Designing a minibinder against a putative gamma-glutamylcyclotransferase from Cellvibrionales

Target sequence: MQAIFLYGSLMDTEIRRHVFADTVSPGQVRPAVARDHRTLTYPGETFPILVPQPGGLVQGEVLLSPNSEALARMAFYEGDEYGMAALNIELENGQQLTAHYNQASNEELPVTEPWCFHQWQRSERDTLVEMCRQYMHRCWGKMSVLEADAVWQELQSLRA

Starting binder: SEEYRRKVAALRDFLYNSGLSPARKVELVDQLHEQVRAALGKNSPLAKELVGLYRIFKAQADQ

Predicted complex (target, then binder):
């Protein structure tokens, strides 16, 4: 049984709908807090990385008990199944549990800006929702990950 | 990721100095990309660099 900590775009219900389709039910996702962490904007991008920070707090979500297809879809969207790390999270009822999250390489982290989910929802969300819709529709189950990443980069270039 | 950085640089140099067909070059890029993507993510600079090499050699293969 696996738990995945969500701290970025996968907290958005429309992004989840396009990425997971019907493999994740609403009841599998719950509010969760990661203490002693913060989110920073990935350099040059609009999505976050999760980094340790004493005294910090990340209000995120946890995906509980994803099946194998949900995990494969998430890895296809995020690209980093083997880069997952563990952390302790706290549920609304105070329960502690261990969850996994996609860990960015710390060797390449320059100083960058804090990432705010609410601000991202105002300014970046609609573009990413459409990118995710097209990406998953065109690529999932239809091509190699190399070919799919080329499509993703094509879609990203339309934002510039 | 320092190891992946060296591997990507070595592959790039090999491909540009190689007489292999463009299609074979794409296959080699695909093999390393799969490893780098899984380890560092599709948005990592190294994964993006490999997609760039793919585009170059795929275009040549399609000629």
């Amino acid at each position: 049984m696996q738990a995945i900590f969500l701290y970025g775009s996968l907290m958005d219900t429309e992004i989840r709908r396009h990425v997971f389709a019907d493999t994740v039910s609403p009841g599998q996702v719950r509010p969760a807090v990661a203490r002693d962490h913060r989110t920073l904007t990935y350099p040059g991008e609009t999505f976050p990385i999760l980094v340790p920070q004493p005294g910090g707090l990340v209000q995120g979500e946890v995906l509980l008990s994803p099946n194998s297809e949900a995990l494969a879809r998430m890895a296809f969207y995020e690209g980093d199944e083997y880069g997952m790390a563990a952390l302790n999270i706290e549920l609304e009822n105070g329960q502690q549990l261990t969850a996994h999250y996609n860990q960015a390489s710390n060797e390449e982290l320059p100083v960058t800006e804090p990432w705010c989910f609410h601000q991202w929802q105002r300014s970046e969300r609609d573009t990413l929702v459409e990118m995710c819709r097209q990406y998953m529709h065109r690529c999932w189950g239809k091509m190699s990950v190399l070919e799919a990443d080329a499509v993703w980069q094509e879609l990203q270039s339309l934002r510039a | 990721s320092e190891e992946y950085r060296r591997k990507v640089a070595a592959l790039r140099d090999f491909l540009y100095n190689s007489g292999l067909s463009p299609a074979r070059k794409v296959e080699l890029v695909d093999q390393l990309h799969e490893q780098v993507r899984a380890a560092l993510g599709k948005n990592s600079p190294l994964a993006k660099e490999l997609v760039g090499l793919y585009r170059i050699f795929k275009a040549q293969a399609d000629q």

Every structure here, and every verdict on whether a change helps, hurts or preserves binding, comes from computation rather than measurement.

Trial 1. What is your best estimate: does A38R/L40F strengthen, weaken or preserve binding? Result: Preserves it, by this estimate. In the binder's second helix, A38 rests against target Y82. Arginine instead meets target E81, with a salt bridge and a backbone hydrogen bond, while F40 settles against target S105, which leucine only grazed. The new contacts may simply offset the lost one, and the starting design remains the running best.

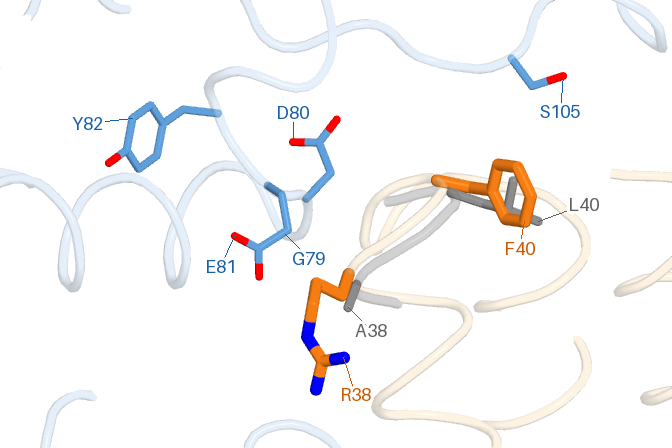
A38R/L40F near target D80, E81, Y82 and S105, with old side chains gray, new ones orange and target residues blue. Here and below, any dashes link polar atoms that lie close in one sampled model; the description keeps to bonds found in a majority of the models.

Trial 2. Is K42F predicted to be harmful or helpful? Result: Very harmful, apparently. Binder K42, in the loop between the second and third helices, hydrogen-bonds to the backbone of target Y77 and lies against target D149 and W152. Phenylalanine has neither lysine's flexible reach nor its positive, hydrogen-bonding tip, which probably matters beside an aspartate. The variant cannot be placed reliably on the target, and lysine stays.

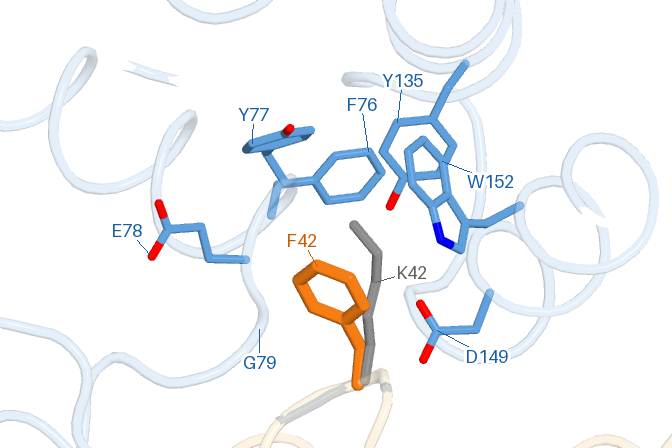
K42F laid onto the earlier design's pose, near target Y77, D149 and W152.

Trial 3. Would you say D30E/V51E is predicted to improve on the running best? Result: No, a long step backward. Binder D30, in the second helix, leans on target L146, and V51, in the third, nestles among target D149, A150 and Q153. No dependable bound structure emerges. A glutamate pushed into valine's place beside acidic D149 is a plausible cause, but the longer side chain at 30 could share the blame.

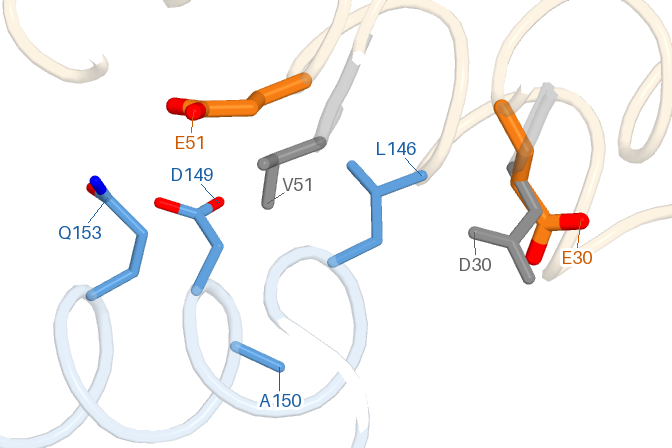
D30E/V51E with target L146, D149, A150 and Q153.

Trial 4. Weaker or stronger in the model: the binder with V51I/Y54F? Result: Weaker. Both changes are conservative, adding a carbon at 51 and removing a hydroxyl at 54, where the binder's tyrosine covers target L146 and A150. Even so, the binding arrangement becomes uncertain. The third helix may fit this surface too closely for small adjustments, though we cannot tell which change matters.

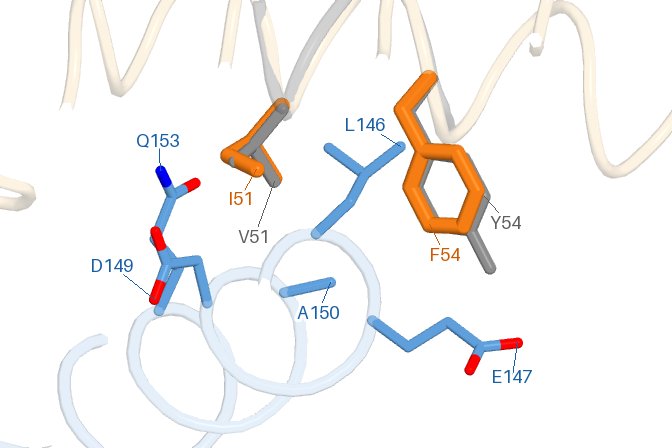
V51I/Y54F beside target L146, D149, A150 and Q153.

Trial 5. Is K48L predicted to strengthen or weaken binding? Result: Predicted to weaken it greatly. From the binder's third helix, K48 forms a salt bridge with target E45. Leucine cannot pair with a carboxylate, and the model finds no convincing position for the variant. Because this change comes alone, it suggests that the charge pair is important.

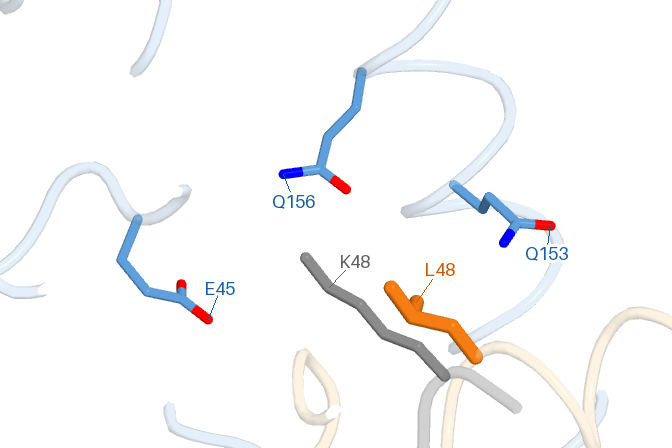
K48L with target E45, Q153 and Q156.

Trial 6. Is G41R/P45E expected to outperform the running best? Result: No, it underperforms. Binder G41, in the loop, only brushes target E78, G79 and D80, and binder P45, early in the third helix, skims target Y42. The variant's placement is unreliable, and such light contacts explain little. Glycine permits unusual backbone angles and proline restricts them, so the pair may matter for shaping the turn.

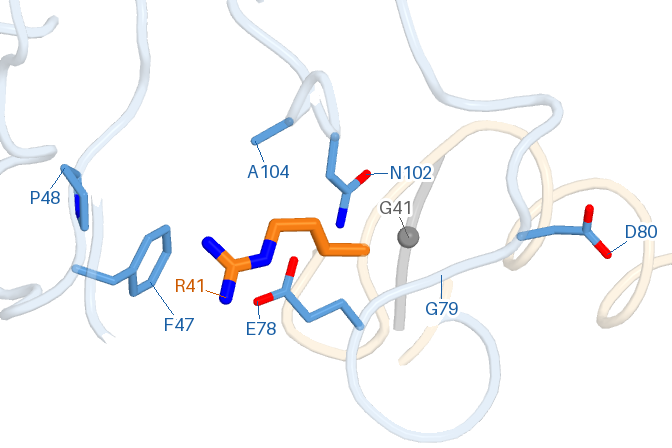
G41R near target F47, E78, G79 and D80.

Trial 7. By your best estimate, does P45E/K48Q strengthen, weaken or preserve binding? Result: Weakens it, by this estimate. Glutamine can hydrogen-bond, but it lacks the charge for the salt bridge between binder K48 and target E45, and the binder's new glutamate adds a negative charge nearby. Again the bound structure is in doubt. This fits a need for positive charge at 48, although losing the proline may also contribute.

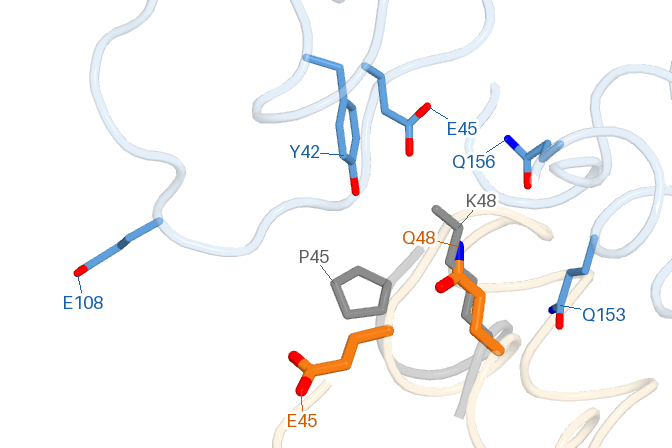
P45E/K48Q with target Y42, E45 and Q153.

Trial 8. Is E2Y/L11F harmful or helpful to predicted binding? Result: Helpful, apparently. Both positions lie in the binder's first helix. E2 grazes target E107, its tyrosine replacement grazes target E108, and position 11 has no lasting target contact in either form. The contacts do not explain the gain, though removing a negative charge near two glutamates might help. Both changes enter the running best.

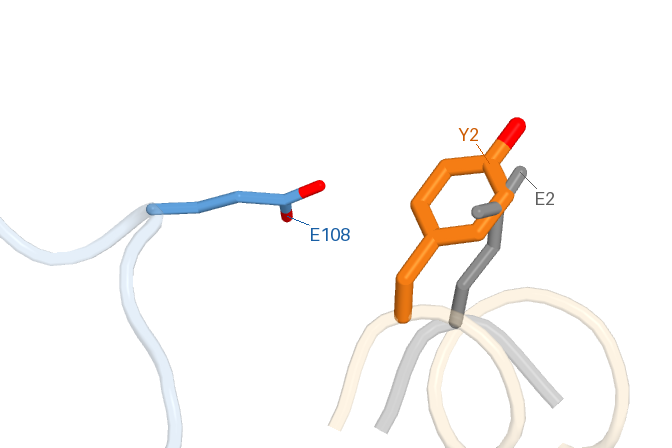
E2Y beside target E108.

Trial 9. Would you expect A38E/K42R to improve on the running best? Result: No, a predicted step backward. Binder A38 had both packing and a backbone hydrogen bond with target Y82; glutamate keeps neither, perhaps repelled by the acidic target loop. R42 retains the bond to target Y77 and adds a hydrogen bond to Y135 and a salt bridge with D149, but leaves W152. Meanwhile binder R37 loses its hydrogen bonds to the backbone of target A75 and F76. New bonds at one position can come with losses at another.

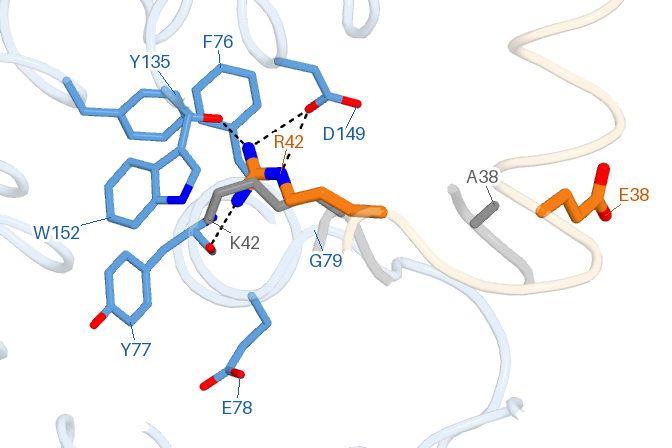
A38E/K42R near target F76, Y77, Y135, D149 and W152.

Trial 10. Weaker or stronger, as computed: the binder with D30H/A38D? Result: Much weaker. Histidine replaces the aspartate lying against target L146, while an aspartate takes alanine's place at target Y82, close to D80 and E81. The model cannot settle on a complex. Repulsion at 38 would agree with the previous trial, but neither acidic substitution is tested alone.

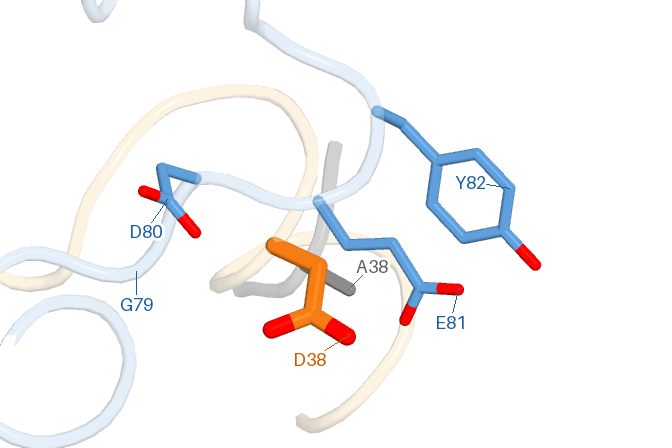
A38D facing target G79, D80, E81 and Y82.

Trial 11. Is A38M predicted to strengthen or weaken binding? Result: Predicted to weaken it. Methionine still touches target Y82, but alanine's backbone hydrogen bond to that residue disappears, as does the contact between binder V51 and target D149. Extra bulk may hold the two backbones apart without offering anything like the salt bridge that arginine made here. Alanine stays.

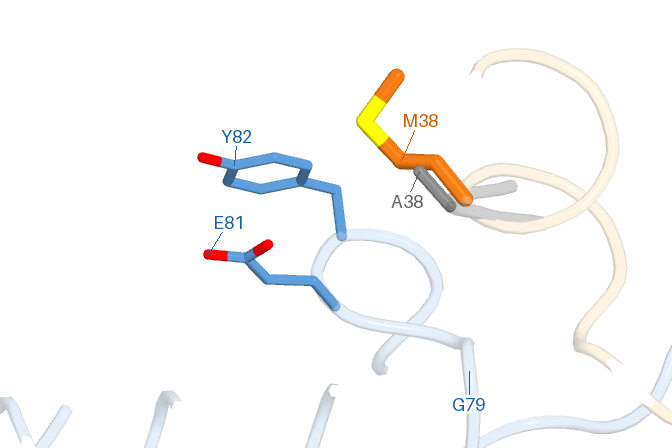
A38M with target G79, E81 and Y82.

Trial 12. Does N43S/V51A outperform the running best in the prediction? Result: No, it underperforms badly. Binder N43, in the loop, lies against target F47 and hydrogen-bonds to W152, while binder V51 fills the space by target D149, A150 and Q153. Both replacements are shorter and probably leave gaps, though without a trustworthy bound structure that remains an inference.

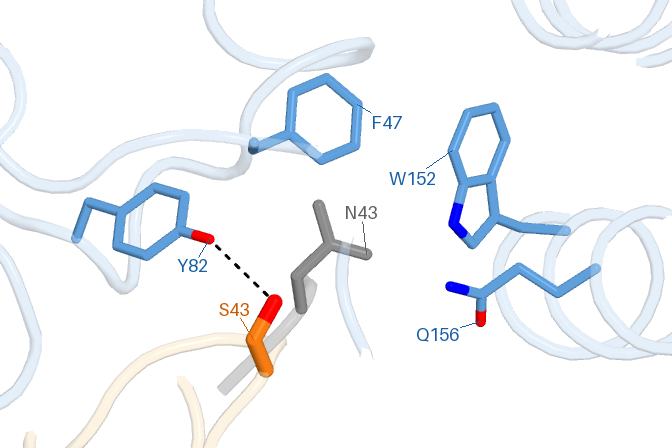
N43S near target F47, Y82, W152 and Q156.

Trial 13. What would you estimate for A47S/I56K: stronger, weaker or unchanged binding? Result: Much stronger, by this estimate. Neither of these third-helix residues had a steady hold on the target; now S47 just reaches target D149, and K56 remains out of contact. The notable difference lies elsewhere, as binder R37 gains a backbone-to-backbone hydrogen bond with target D80, and A38 gains such bonds with D80 and E81. The changes may help seat the second helix indirectly, though neither can be credited alone. Both are carried forward.

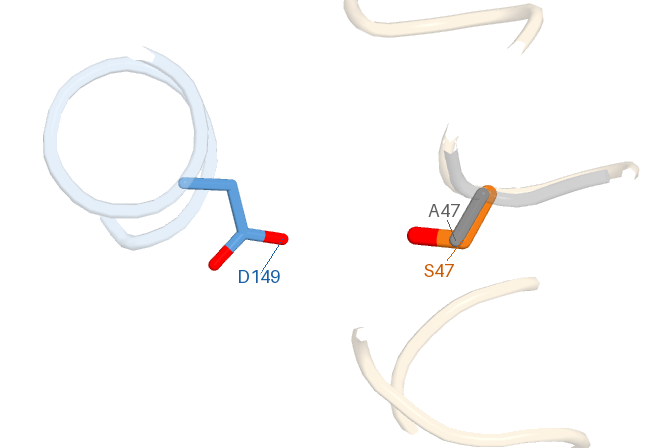
A47S beside target D149.

Trial 14. Is L40Y/G41S predicted to be harmful or helpful? Result: Very harmful, apparently. Binder Y40 lies against target S105, whereas leucine skimmed D80, and S41 keeps only a faint touch on target E78. Contacts appear elsewhere, including a salt bridge from binder R5 to target E107, but binder R37 loses its hydrogen bonds to target A75, D80 and Y135. Altering the turn probably unsettles this central arginine.

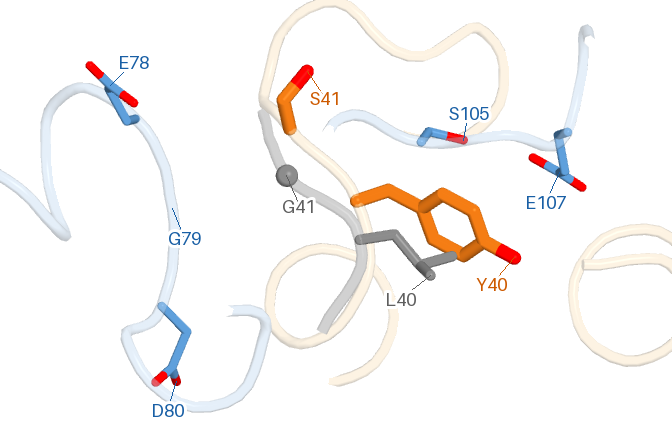
L40Y/G41S with target E78, G79, D80 and S105.

Trial 15. Would you say A38P/G41R is predicted to be an improvement? Result: No, a large step backward. Binder A38 now makes backbone hydrogen bonds with target D80, E81 and Y82. Proline lacks an amide hydrogen and tends to break helices, so it could disrupt this pairing, while arginine removes the flexibility of the loop's glycine. Either might explain why no credible complex emerges.

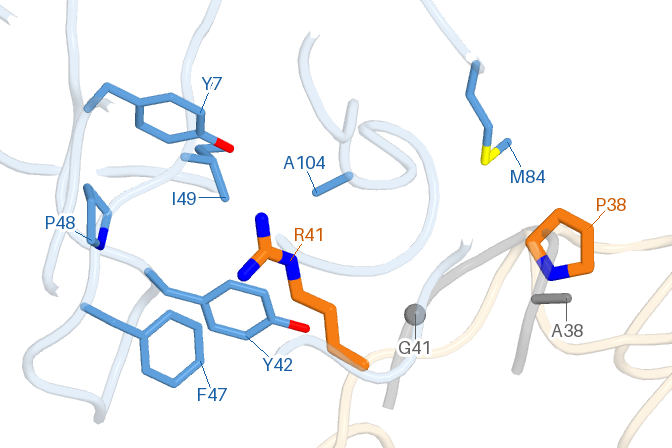
A38P/G41R with target Y42, F47, M84 and A104.

Trial 16. Weaker or stronger in the model: the binder with S1N/R5Y? Result: Much weaker. At the binder's N-terminus, asparagine gains only a glancing contact with target E107. Tyrosine gives up the salt bridge between binder R5 and target E108, and the backbone bonds from binder R37 and A38 to target D80 and E81 also vanish. That charge pair may help hold the whole binder in position, although the trial does not isolate it.

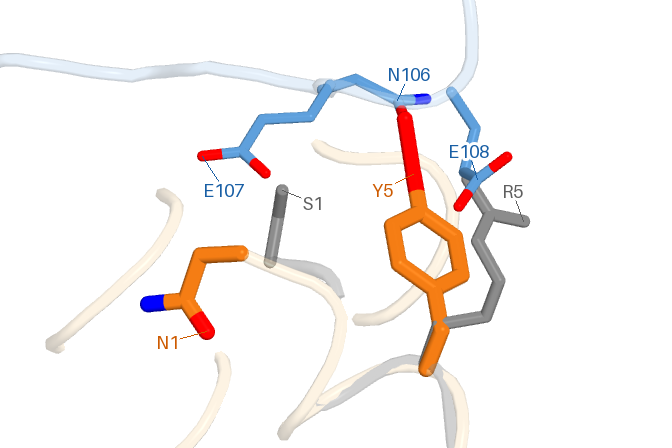
S1N/R5Y near target N106, E107 and E108, with the old binder laid onto the new pose.

Trial 17. Is S1T/D30E predicted to strengthen or weaken binding? Result: Predicted to weaken it greatly. Binder T1 brushes target N106 and E107, and E30 still lies against target L146, so the local contacts offer little explanation. Farther off, binder R37 and A38 lose their backbone bonds to target D80, and A38 no longer rests against E81. As in the previous trial, the setback coincides with a looser hold on this loop.

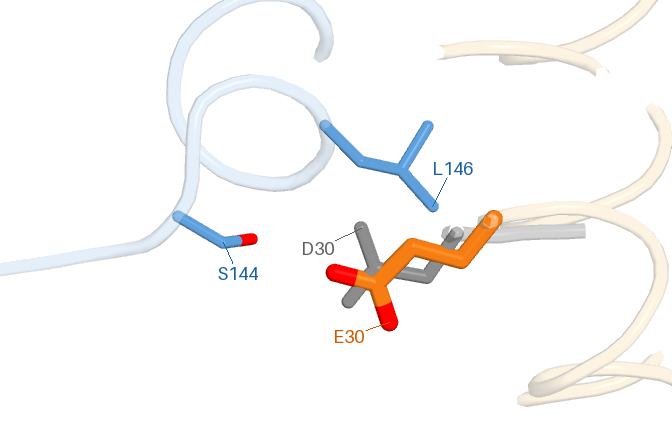
D30E beside target S144 and L146.

Trial 18. Is F14D expected to outperform the running best? Result: Yes, it outperforms. Position 14, in the binder's first helix, makes no sustained contact with the target as either phenylalanine or aspartate, so the contacts cannot account for the gain. Trading an aromatic ring for a charge might influence how the binder's own helices sit together. The change is kept.

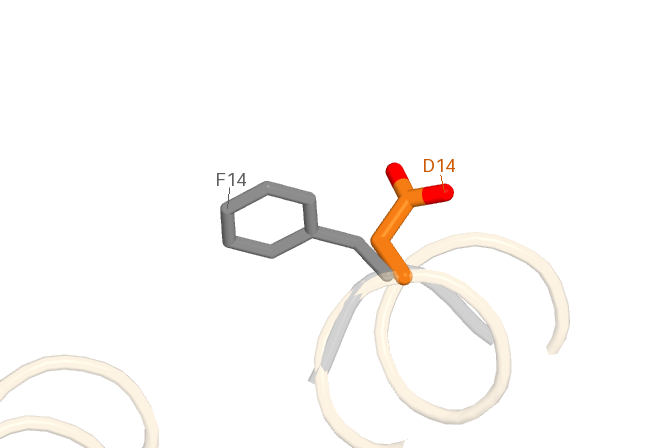
F14D, with no target residue close enough to be drawn.

The best design overall carries E2Y/L11F/F14D/A47S/I56K. It is predicted to bind far better than the starting design, and its interface is modelled with confidence.

Final binder: SYEYRRKVAAFRDDLYNSGLSPARKVELVDQLHEQVRAALGKNSPLSKELVGLYRKFKAQADQ

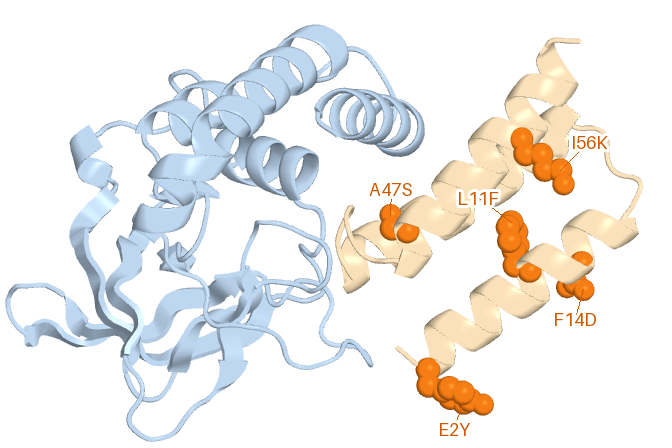
The whole final complex, with the target pale blue, the binder pale orange and side chains that differ from the start as orange spheres.

So what does this target want? The predictions favor positively charged side chains facing its acidic surface. Binder R37 sits at the center, forming a salt bridge with target D149 and hydrogen bonds to Y135 and the backbone of A75 and F76. Binder K42 lies along target Y77, D149 and W152, while binder K48 pairs with target E45 and binder R5 with target E108.

They also favor a close fit. Alanine at binder position 38 allows backbone pairing with target D80, E81 and Y82, followed by a turn that keeps G41 and N43. Binder D30, H33, V51, Y54 and R55 cover the target helix from V145 to Q153, with a compact valine at 51 and a hydrogen bond from H33 to D149.

The predictions argue against phenylalanine at binder position 42, leucine at 48 and methionine at 38. Paired changes also counsel caution over acids or proline at 38, removing the charge at 5, and replacing D30, G41 or V51. Every predicted gain comes from positions with little or no target contact, so the favored course is to preserve the main contacts and vary the residues around them.